# Designing a minibinder against a PilT domain protein

Our target is a PilT protein domain protein from Saprospirales, possibly just one domain of it.

Here is the target sequence: MKIFLDSGVLIEYEKQTKTELLQKLVQSNHQILINPIVASEYLYQLLGILDGRSPMSICESGKINEVLSLHDTKTFLTGFQFLAIPEDALPLSVDFMKKHNLLPNDALILASCKLQEVKVLASYDSDFYHSCAAEGIQLITKVSDLG

And here is our starting minibinder: SEFMLFVLEVPKVVYQKRKKGLSEKMKELIRELYDIMGSVADEDSEEAKAKSFEANADKLRSILNQLKSQ

The two are predicted to dock like this:
Amino acid sequence: MKIFLDSGVLIEYEKQTKTELLQKLVQSNHQILINPIVASEYLYQLLGILDGRSPMSICESGKINEVLSLHDTKTFLTGFQFLAIPEDALPLSVDFMKKHNLLPNDALILASCKLQEVKVLASYDSDFYHSCAAEGIQLITKVSDLG
Amino acid sequence: SEFMLFVLEVPKVVYQKRKKGLSEKMKELIRELYDIMGSVADEDSEEAKAKSFEANADKLRSILNQLKSQ
Repeated sequence: MKIFLDSGVLIEYEKQTKTELLQKLVQSNHQILINPIVASEYLYQLLGILDGRSPMSICESGKINEVLSLHDTKTFLTGFQFLAIPEDALPLSVDFMKKHNLLPNDALILASCKLQEVKVLASYDSDFYHSCAAEGIQLITKVSDLG
Repeated sequence: SEFMLFVLEVPKVVYQKRKKGLSEKMKELIRELYDIMGSVADEDSEEAKAKSFEANADKLRSILNQLKSQ
């Protein structure tokens, strides 16, 4: 089964605040998917997690290479299947922003799931609770939702 | 995969040590750990990655255990 992964699941894992869902997903036989939106949000937050300064401050000090040297980020991210954003996701995401009161990144994730026929989304974000149901996408928020 | 489960274990160990401060020995262990993990991840197929991980699993576990003991 294909399961799309929201950046919050990765971010909470890196912070060690919520770890069980990602662990069970990785242990499963499911295909665990990310895209550029998820990767970008994760990488931005990762800088702050690893260093403590804001990403802007790290960049301005020229220290991104040093900060990332403490994490094998490439290995971690390439452990998931990476999907391109479909061409039609842009107009559909604007529709989903209007229909479901979603901010742009959430709308792009939902649109990508819809267009790429990924019927399961893993996320802790309550903004997906009603929007996923309305679009026929199963939301996984905890380990018990896996079976 | 067993390799991805190992990859997930690394933040549990490294972040705890980093918050308390990394010694030069810990940094050497982390660099060695990442070098081997990268060589596994660079294999061309999932089958090749699994074989590479199997061949390196004892060394990877040894490095991680040494890091935990610091």

All the structures and binding effects we discuss are computed, not measured, so they may be mistaken.

## Step 1: Leu8→Lys

Leu8→Lys is likely a major setback. In the starting design, our baseline, Leu8 sits on the binder's first helix and nestles among the target's Tyr13, Leu22, Gln23, Val26 and Phe76, with a backbone hydrogen bond to Tyr13. With lysine, the binder finds no convincing placement. Presumably this largely nonpolar pocket cannot repay the cost of burying a charge. We keep leucine.

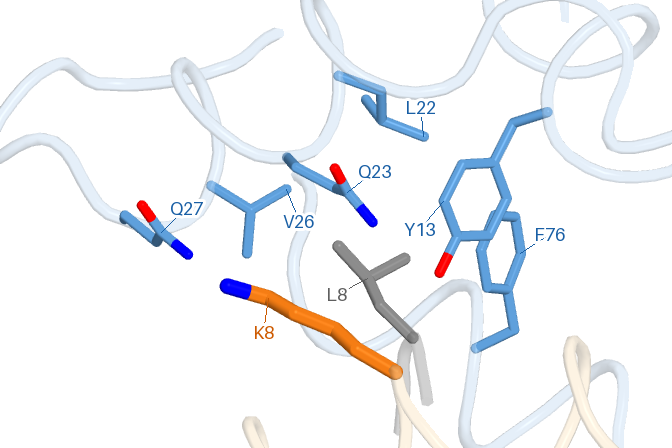
Leu8→Lys near the target's Tyr13, Leu22, Val26 and Phe76, with the old side chain in gray, the new one in orange and target residues in blue. Only one of the repeated predictions is pictured each time, with dashes for its possible hydrogen bonds; a bond that most other predictions lack is treated as absent in the text.

## Step 2: Val7→Ile

It seems, from the prediction, that the Val7→Ile variant binds about as strongly as the baseline. Both side chains rest against the target's Thr75 and Phe76, and farther along the helix the binder's Tyr15 picks up the target's Gln16. The extra methyl group apparently fits but adds little, so valine stays.

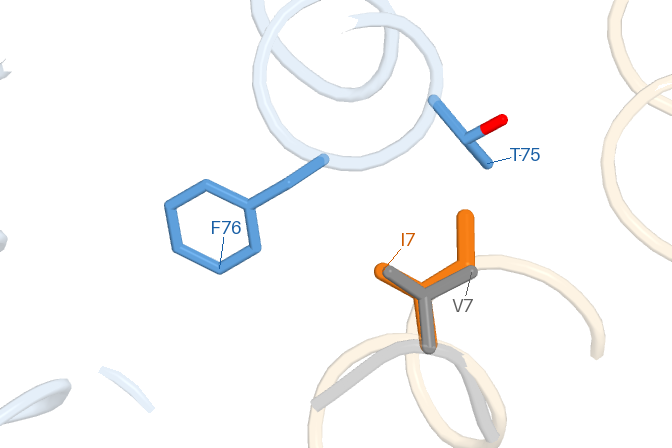
Val7→Ile beside the target's Thr75 and Phe76.

## Step 3: Phe3→Glu

Predicted affinity for Phe3→Glu: severely compromised. Phe3, near the start of the first helix, lies against the target's Thr75. That looks like a modest role, yet glutamate leaves us without a reliable model of the complex. The ring may cover nonpolar surface that a carboxylate cannot, or it may support the binder's own fold. We keep it.

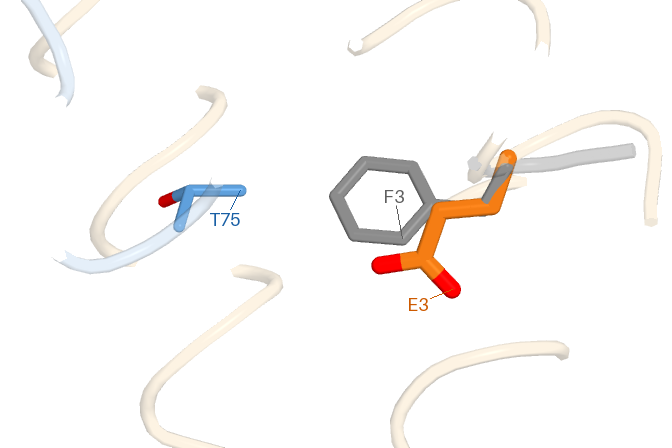
Phe3→Glu next to the target's Thr75.

## Step 4: Tyr34→Ile

Tyr34→Ile is likely a large improvement. We are now on the binder's second helix, facing the target loop of Leu70, His71 and Asp72. Tyrosine leans on this loop and makes a hydrogen bond to the Leu70 backbone. Isoleucine gives up the bond but touches the same residues.

Notice what happens elsewhere: the binder's Lys27 reaches the target's Leu70, and its Tyr15 meets the target's Lys15 and Gln16. A compact nonpolar side chain may let both helices settle more closely, which would outweigh the lost bond. This variant becomes the baseline.

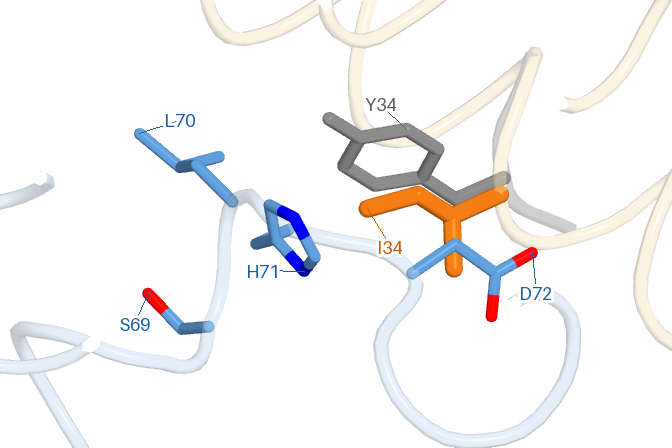
Tyr34→Ile against the target's Leu70, His71 and Asp72.

## Step 5: Met37→Pro

The Met37→Pro variant is predicted to bind much less strongly than the baseline. Methionine, on the second helix, contacts the target's Asp72, while proline contacts Thr75 instead. The binder's Ser1 and Lys49 gain hydrogen bonds to the target backbone, and its Met4 loses the target's Phe76. Proline has no amide hydrogen to donate within a helix, so distortion is a plausible cause. We discard it.

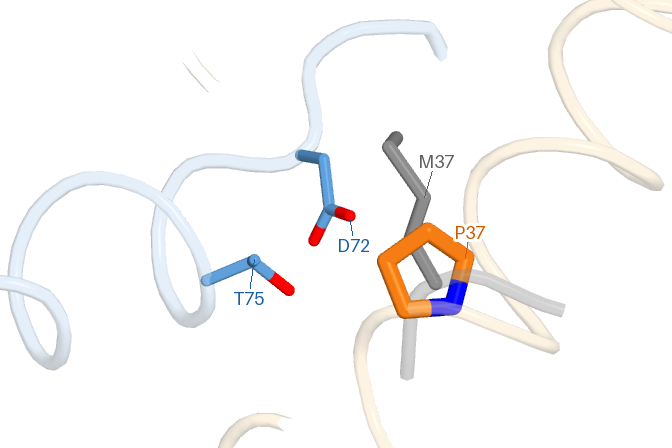
Met37→Pro near the target's Asp72 and Thr75.

## Step 6: Tyr15→Pro

Expected affinity for Tyr15→Pro: badly compromised. In the baseline, this tyrosine lies along the target's Lys15 and Gln16. With proline, no trustworthy bound arrangement emerges. We remove a contacting ring and probably disrupt the first helix too, and we cannot separate those costs. The baseline stands.

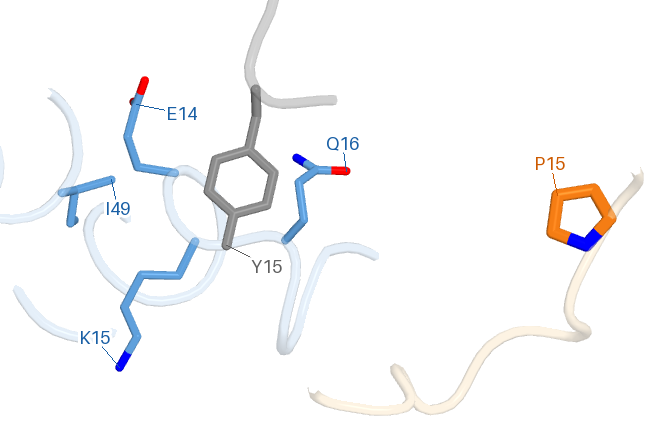
Tyr15→Pro, laid onto the earlier design's pose, near the target's Glu14, Lys15, Gln16 and Ile49.

## Step 7: Leu22→Ile

Leu22→Ile is likely a wash. The binder's Leu22, in the loop between the first two helices, only grazes the target's Leu70, and isoleucine makes fuller contact. The binder's Ser1 also gains a backbone hydrogen bond with the target's Val26, but its Met4 slips away from the target's Val26, Phe76 and Phe80. These changes may simply cancel, and we keep leucine.

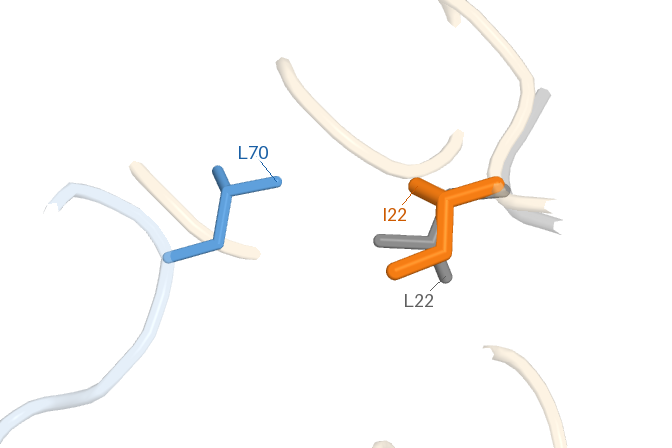
Leu22→Ile beside the target's Leu70.

## Step 8: Arg18→Ile

In the model, the Arg18→Ile variant seems to bind less strongly than the baseline. Arg18, late in the first helix, rests on the target's Leu50, and so does isoleucine. The binder's Tyr15 trades the target's Gln16 for Ile49, and its Leu22 gains the target's Leu70. A nonpolar partner for a leucine sounds attractive, but arginine's reach or charged tip may matter more. Arginine stays.

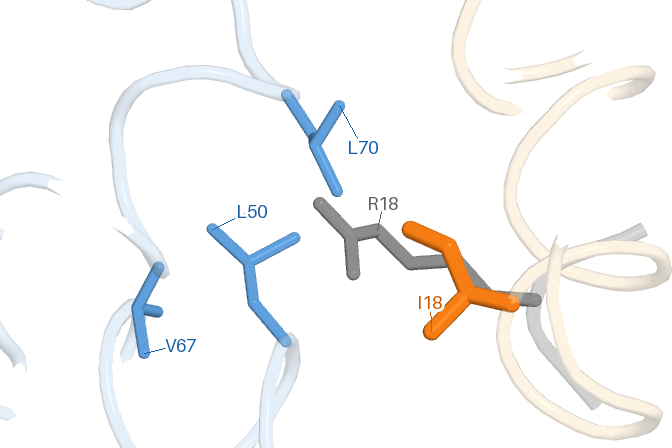
Arg18→Ile near the target's Leu50, Val67 and Leu70.

## Step 9: Arg18→Phe

Computed affinity for Arg18→Phe: compromised. The ring reaches the target's Leu70 as well as Leu50, and the binder's Tyr15 again picks up the target's Ile49. However, the binder's Leu8 loses the target's Leu22. More nonpolar surface apparently does not replace what arginine offers, so we leave the baseline alone.

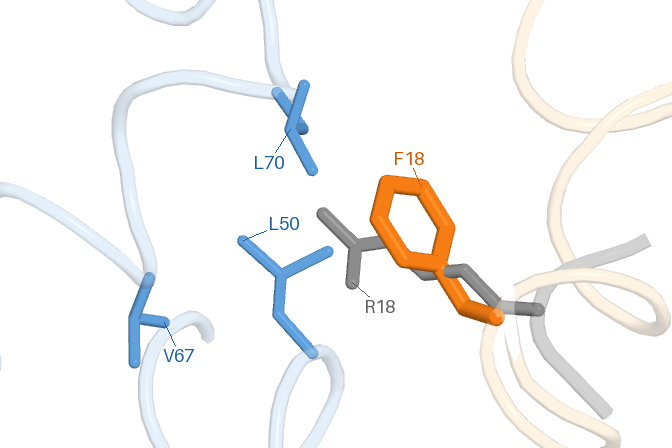
Arg18→Phe near the target's Leu50, Val67 and Leu70.

## Step 10: Met37→Gln

Met37→Gln is likely an improvement. Where methionine merely touches the target's Asp72, glutamine forms a hydrogen bond to it and also contacts Thr75. An amide is a natural partner for a carboxylate and, unlike proline, glutamine is comfortable in a helix. The binder's Tyr15 and Arg18 also gain hydrogen bonds, to the backbone of the target's Lys15 and Leu70 respectively, so the benefit may be shared around the interface. We carry Gln37 forward alongside Ile34.

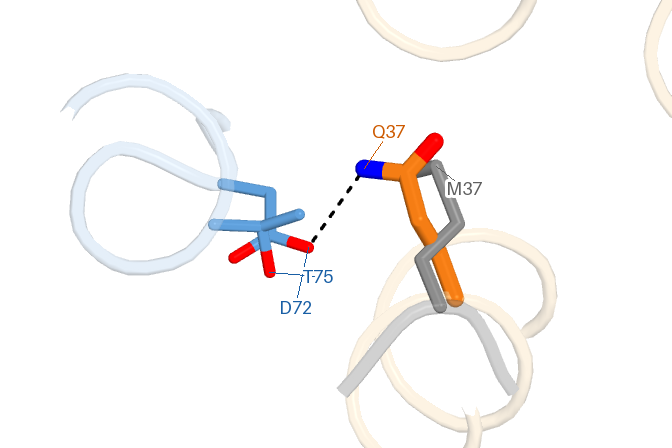
Met37→Gln beside the target's Asp72 and Thr75.

## Step 11: Tyr15→His

It seems that the Tyr15→His variant binds more strongly than the baseline, at least as modelled. Histidine does what tyrosine does, lying against the target's Lys15 and Gln16 and hydrogen bonding to the Lys15 backbone. The contacts therefore do not explain the gain, though a smaller polar ring may suit this polar patch. His15 joins the baseline.

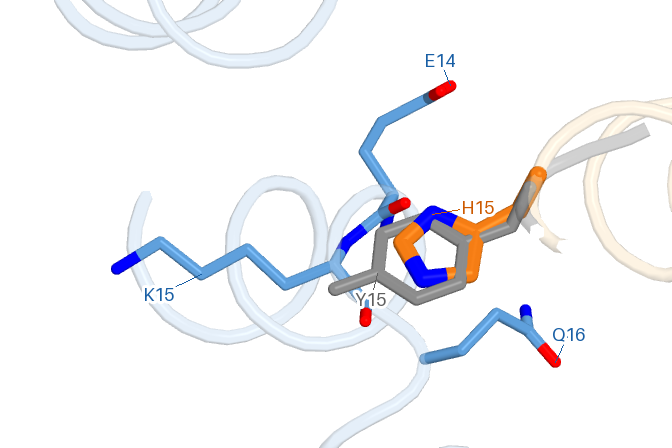
Tyr15→His near the target's Glu14, Lys15 and Gln16.

## Step 12: Arg18→Glu

Predicted affinity for Arg18→Glu: compromised. By now arginine both rests on the target's Leu50 and donates a hydrogen bond to the Leu70 backbone. Glutamate hardly reaches Leu50 and cannot donate that bond. The binder's His15 loses the target's Lys15, and its Met4 loses Phe76, although the bond from its Ser1 to the target's Val26 appears. Taken with isoleucine and phenylalanine, this suggests that the site prefers a long chain with a positive, hydrogen-donating tip. We retain arginine.

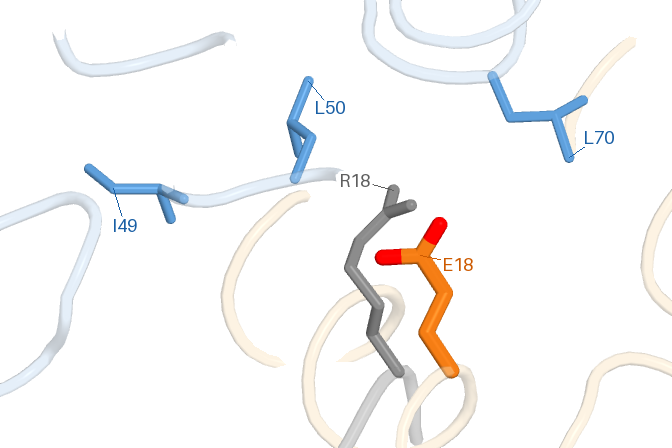
Arg18→Glu near the target's Ile49, Leu50 and Leu70.

## Step 13: Gly38→Pro

Gly38→Pro is likely a serious setback. Both residues only brush the target's Asp72 and Thr75, but with proline the binder's neighboring Gln37 loses the target's Thr75, and its Met4 loses Phe76. The probable problem is strain in the second helix, which would let a position with little contact of its own disturb others. Glycine stays.

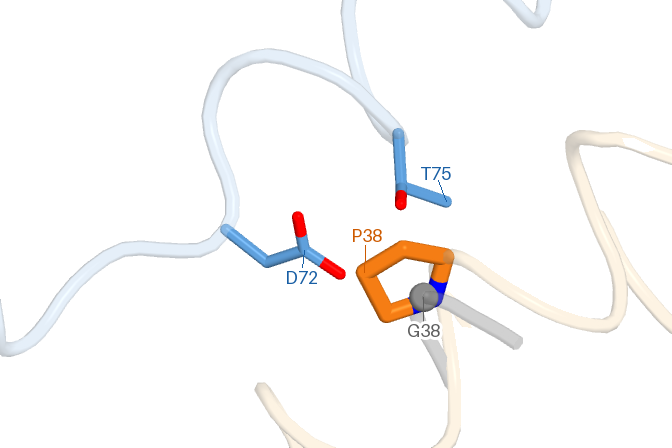
Gly38→Pro near the target's Asp72 and Thr75.

## Step 14: Lys27→Trp

We expect the Lys27→Trp variant to bind far less strongly than the baseline. Both side chains meet the target's Leu70 from the second helix. With tryptophan, though, the binder's Arg31 loses Leu70, and its His15 loses both its contact and its hydrogen bond with the target's Lys15. The bulky ring may shift the binder where a flexible lysine can adapt. We keep lysine.

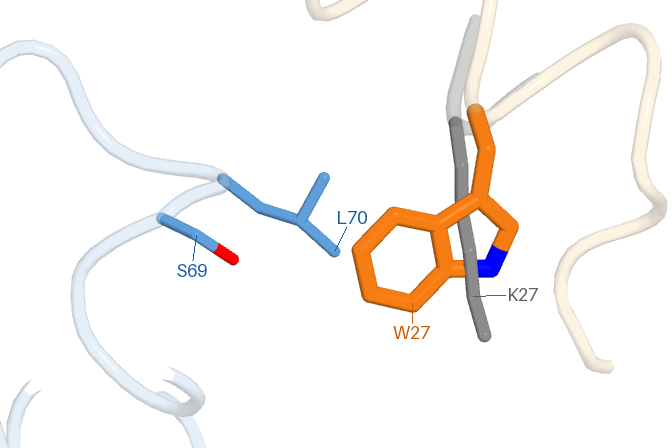
Lys27→Trp beside the target's Ser69 and Leu70.

## Step 15: Leu5→Met

Modelled affinity for Leu5→Met: essentially unaltered. Either side chain lies against the target's Val26 and Gln27, so this spot on the first helix seems to accept both nonpolar shapes. The binder's Met4 loses the target's Phe76 here too, a warning against blaming that contact alone for earlier setbacks. Leucine stays.

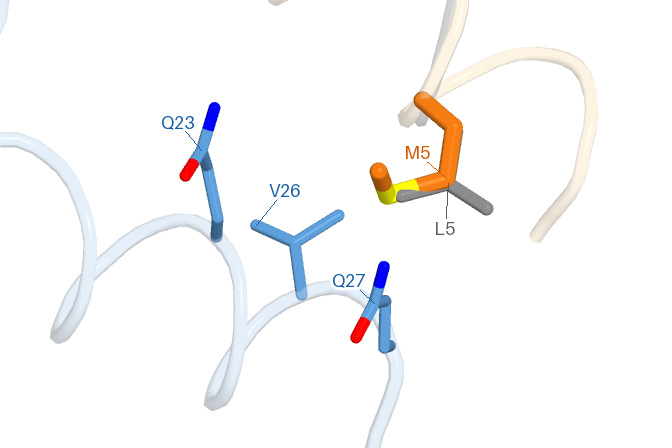
Leu5→Met near the target's Gln23, Val26 and Gln27.

## Step 16: Phe3→Glu

Phe3→Glu, tried on the present baseline, is again likely a major setback. We give up the ring that rests on the target's Thr75, and once more the complex cannot be modelled with confidence. The gains at binder positions 34, 37 and 15 apparently cannot make up for it, so phenylalanine remains.

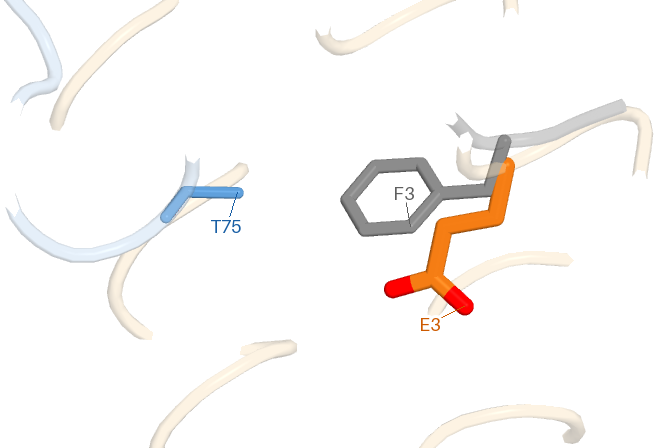
Phe3→Glu next to the target's Thr75.

## Step 17: Pro11→Met

The Pro11→Met variant is predicted to bind more strongly than the baseline. Proline sits within the first helix and only skims the target's Tyr13, Glu14 and Gln16. Methionine reaches the rings of Tyr13 and Phe76, which the binder's Leu8 also touches. It plausibly extends that nonpolar cluster, and removing proline may relax the helix too.

The binder's Ser1 gains its backbone bond with the target's Val26, while its Met4, Leu5 and Gln37 lose the target's Phe80, Val26 and Thr75, respectively. Despite those losses, we adopt the substitution.

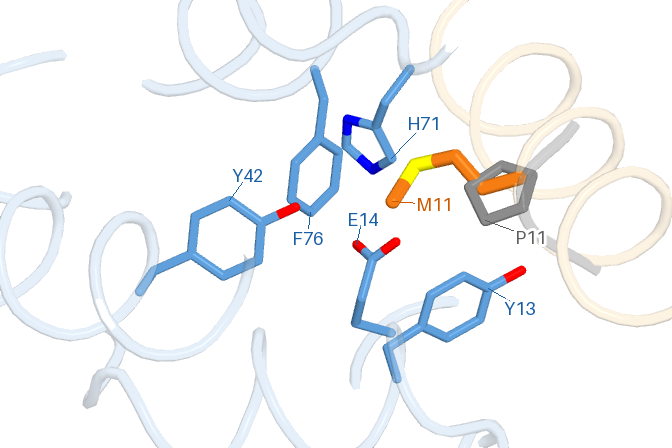
Pro11→Met near the target's Tyr13, Glu14 and Phe76.

## The resulting design

Our best design carries Pro11→Met/Tyr15→His/Tyr34→Ile/Met37→Gln. It is predicted to bind far better than the starting design, with a confidently modelled interface.

Here is its sequence: SEFMLFVLEVMKVVHQKRKKGLSEKMKELIRELIDIQGSVADEDSEEAKAKSFEANADKLRSILNQLKSQ

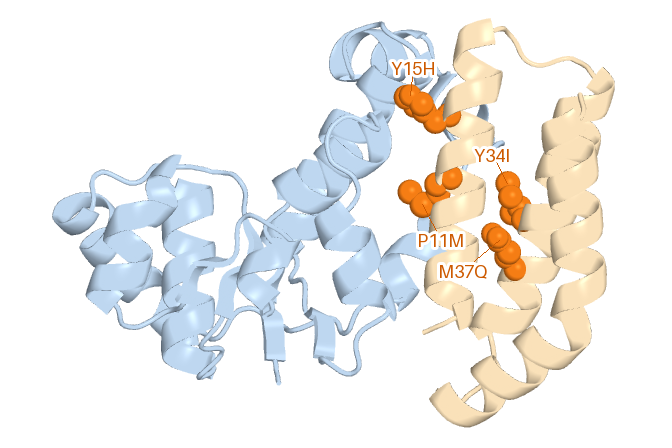
The final complex, with the target in pale blue, the binder in pale orange and the side chains that differ from the start as orange spheres.

## What this target wants

The predictions favor a nonpolar face on the binder's first helix. Leu8 and Met11 meet the target's Tyr13 and Phe76, supported by Met4 and Val7, while Phe3 covers the target's Thr75. Farther along, they favor histidine at binder position 15, beside the target's Lys15 and Gln16, and arginine at 18, spanning the target's Leu50 and the Leu70 backbone.

On the second helix, they favor a compact nonpolar isoleucine at 34, against the target loop from Leu70 to Asp72, and a hydrogen-bonding glutamine at 37 for Asp72. The binder's Lys27, Ile30 and Arg31 complete the contact around Leu70.

The conservative substitutions at binder positions 5, 7 and 22 make little predicted difference. What the predictions tell us to avoid is lysine at 8, glutamate at 3, a nonpolar or acidic replacement for Arg18, tryptophan's bulk at 27, and proline within the contacting helices.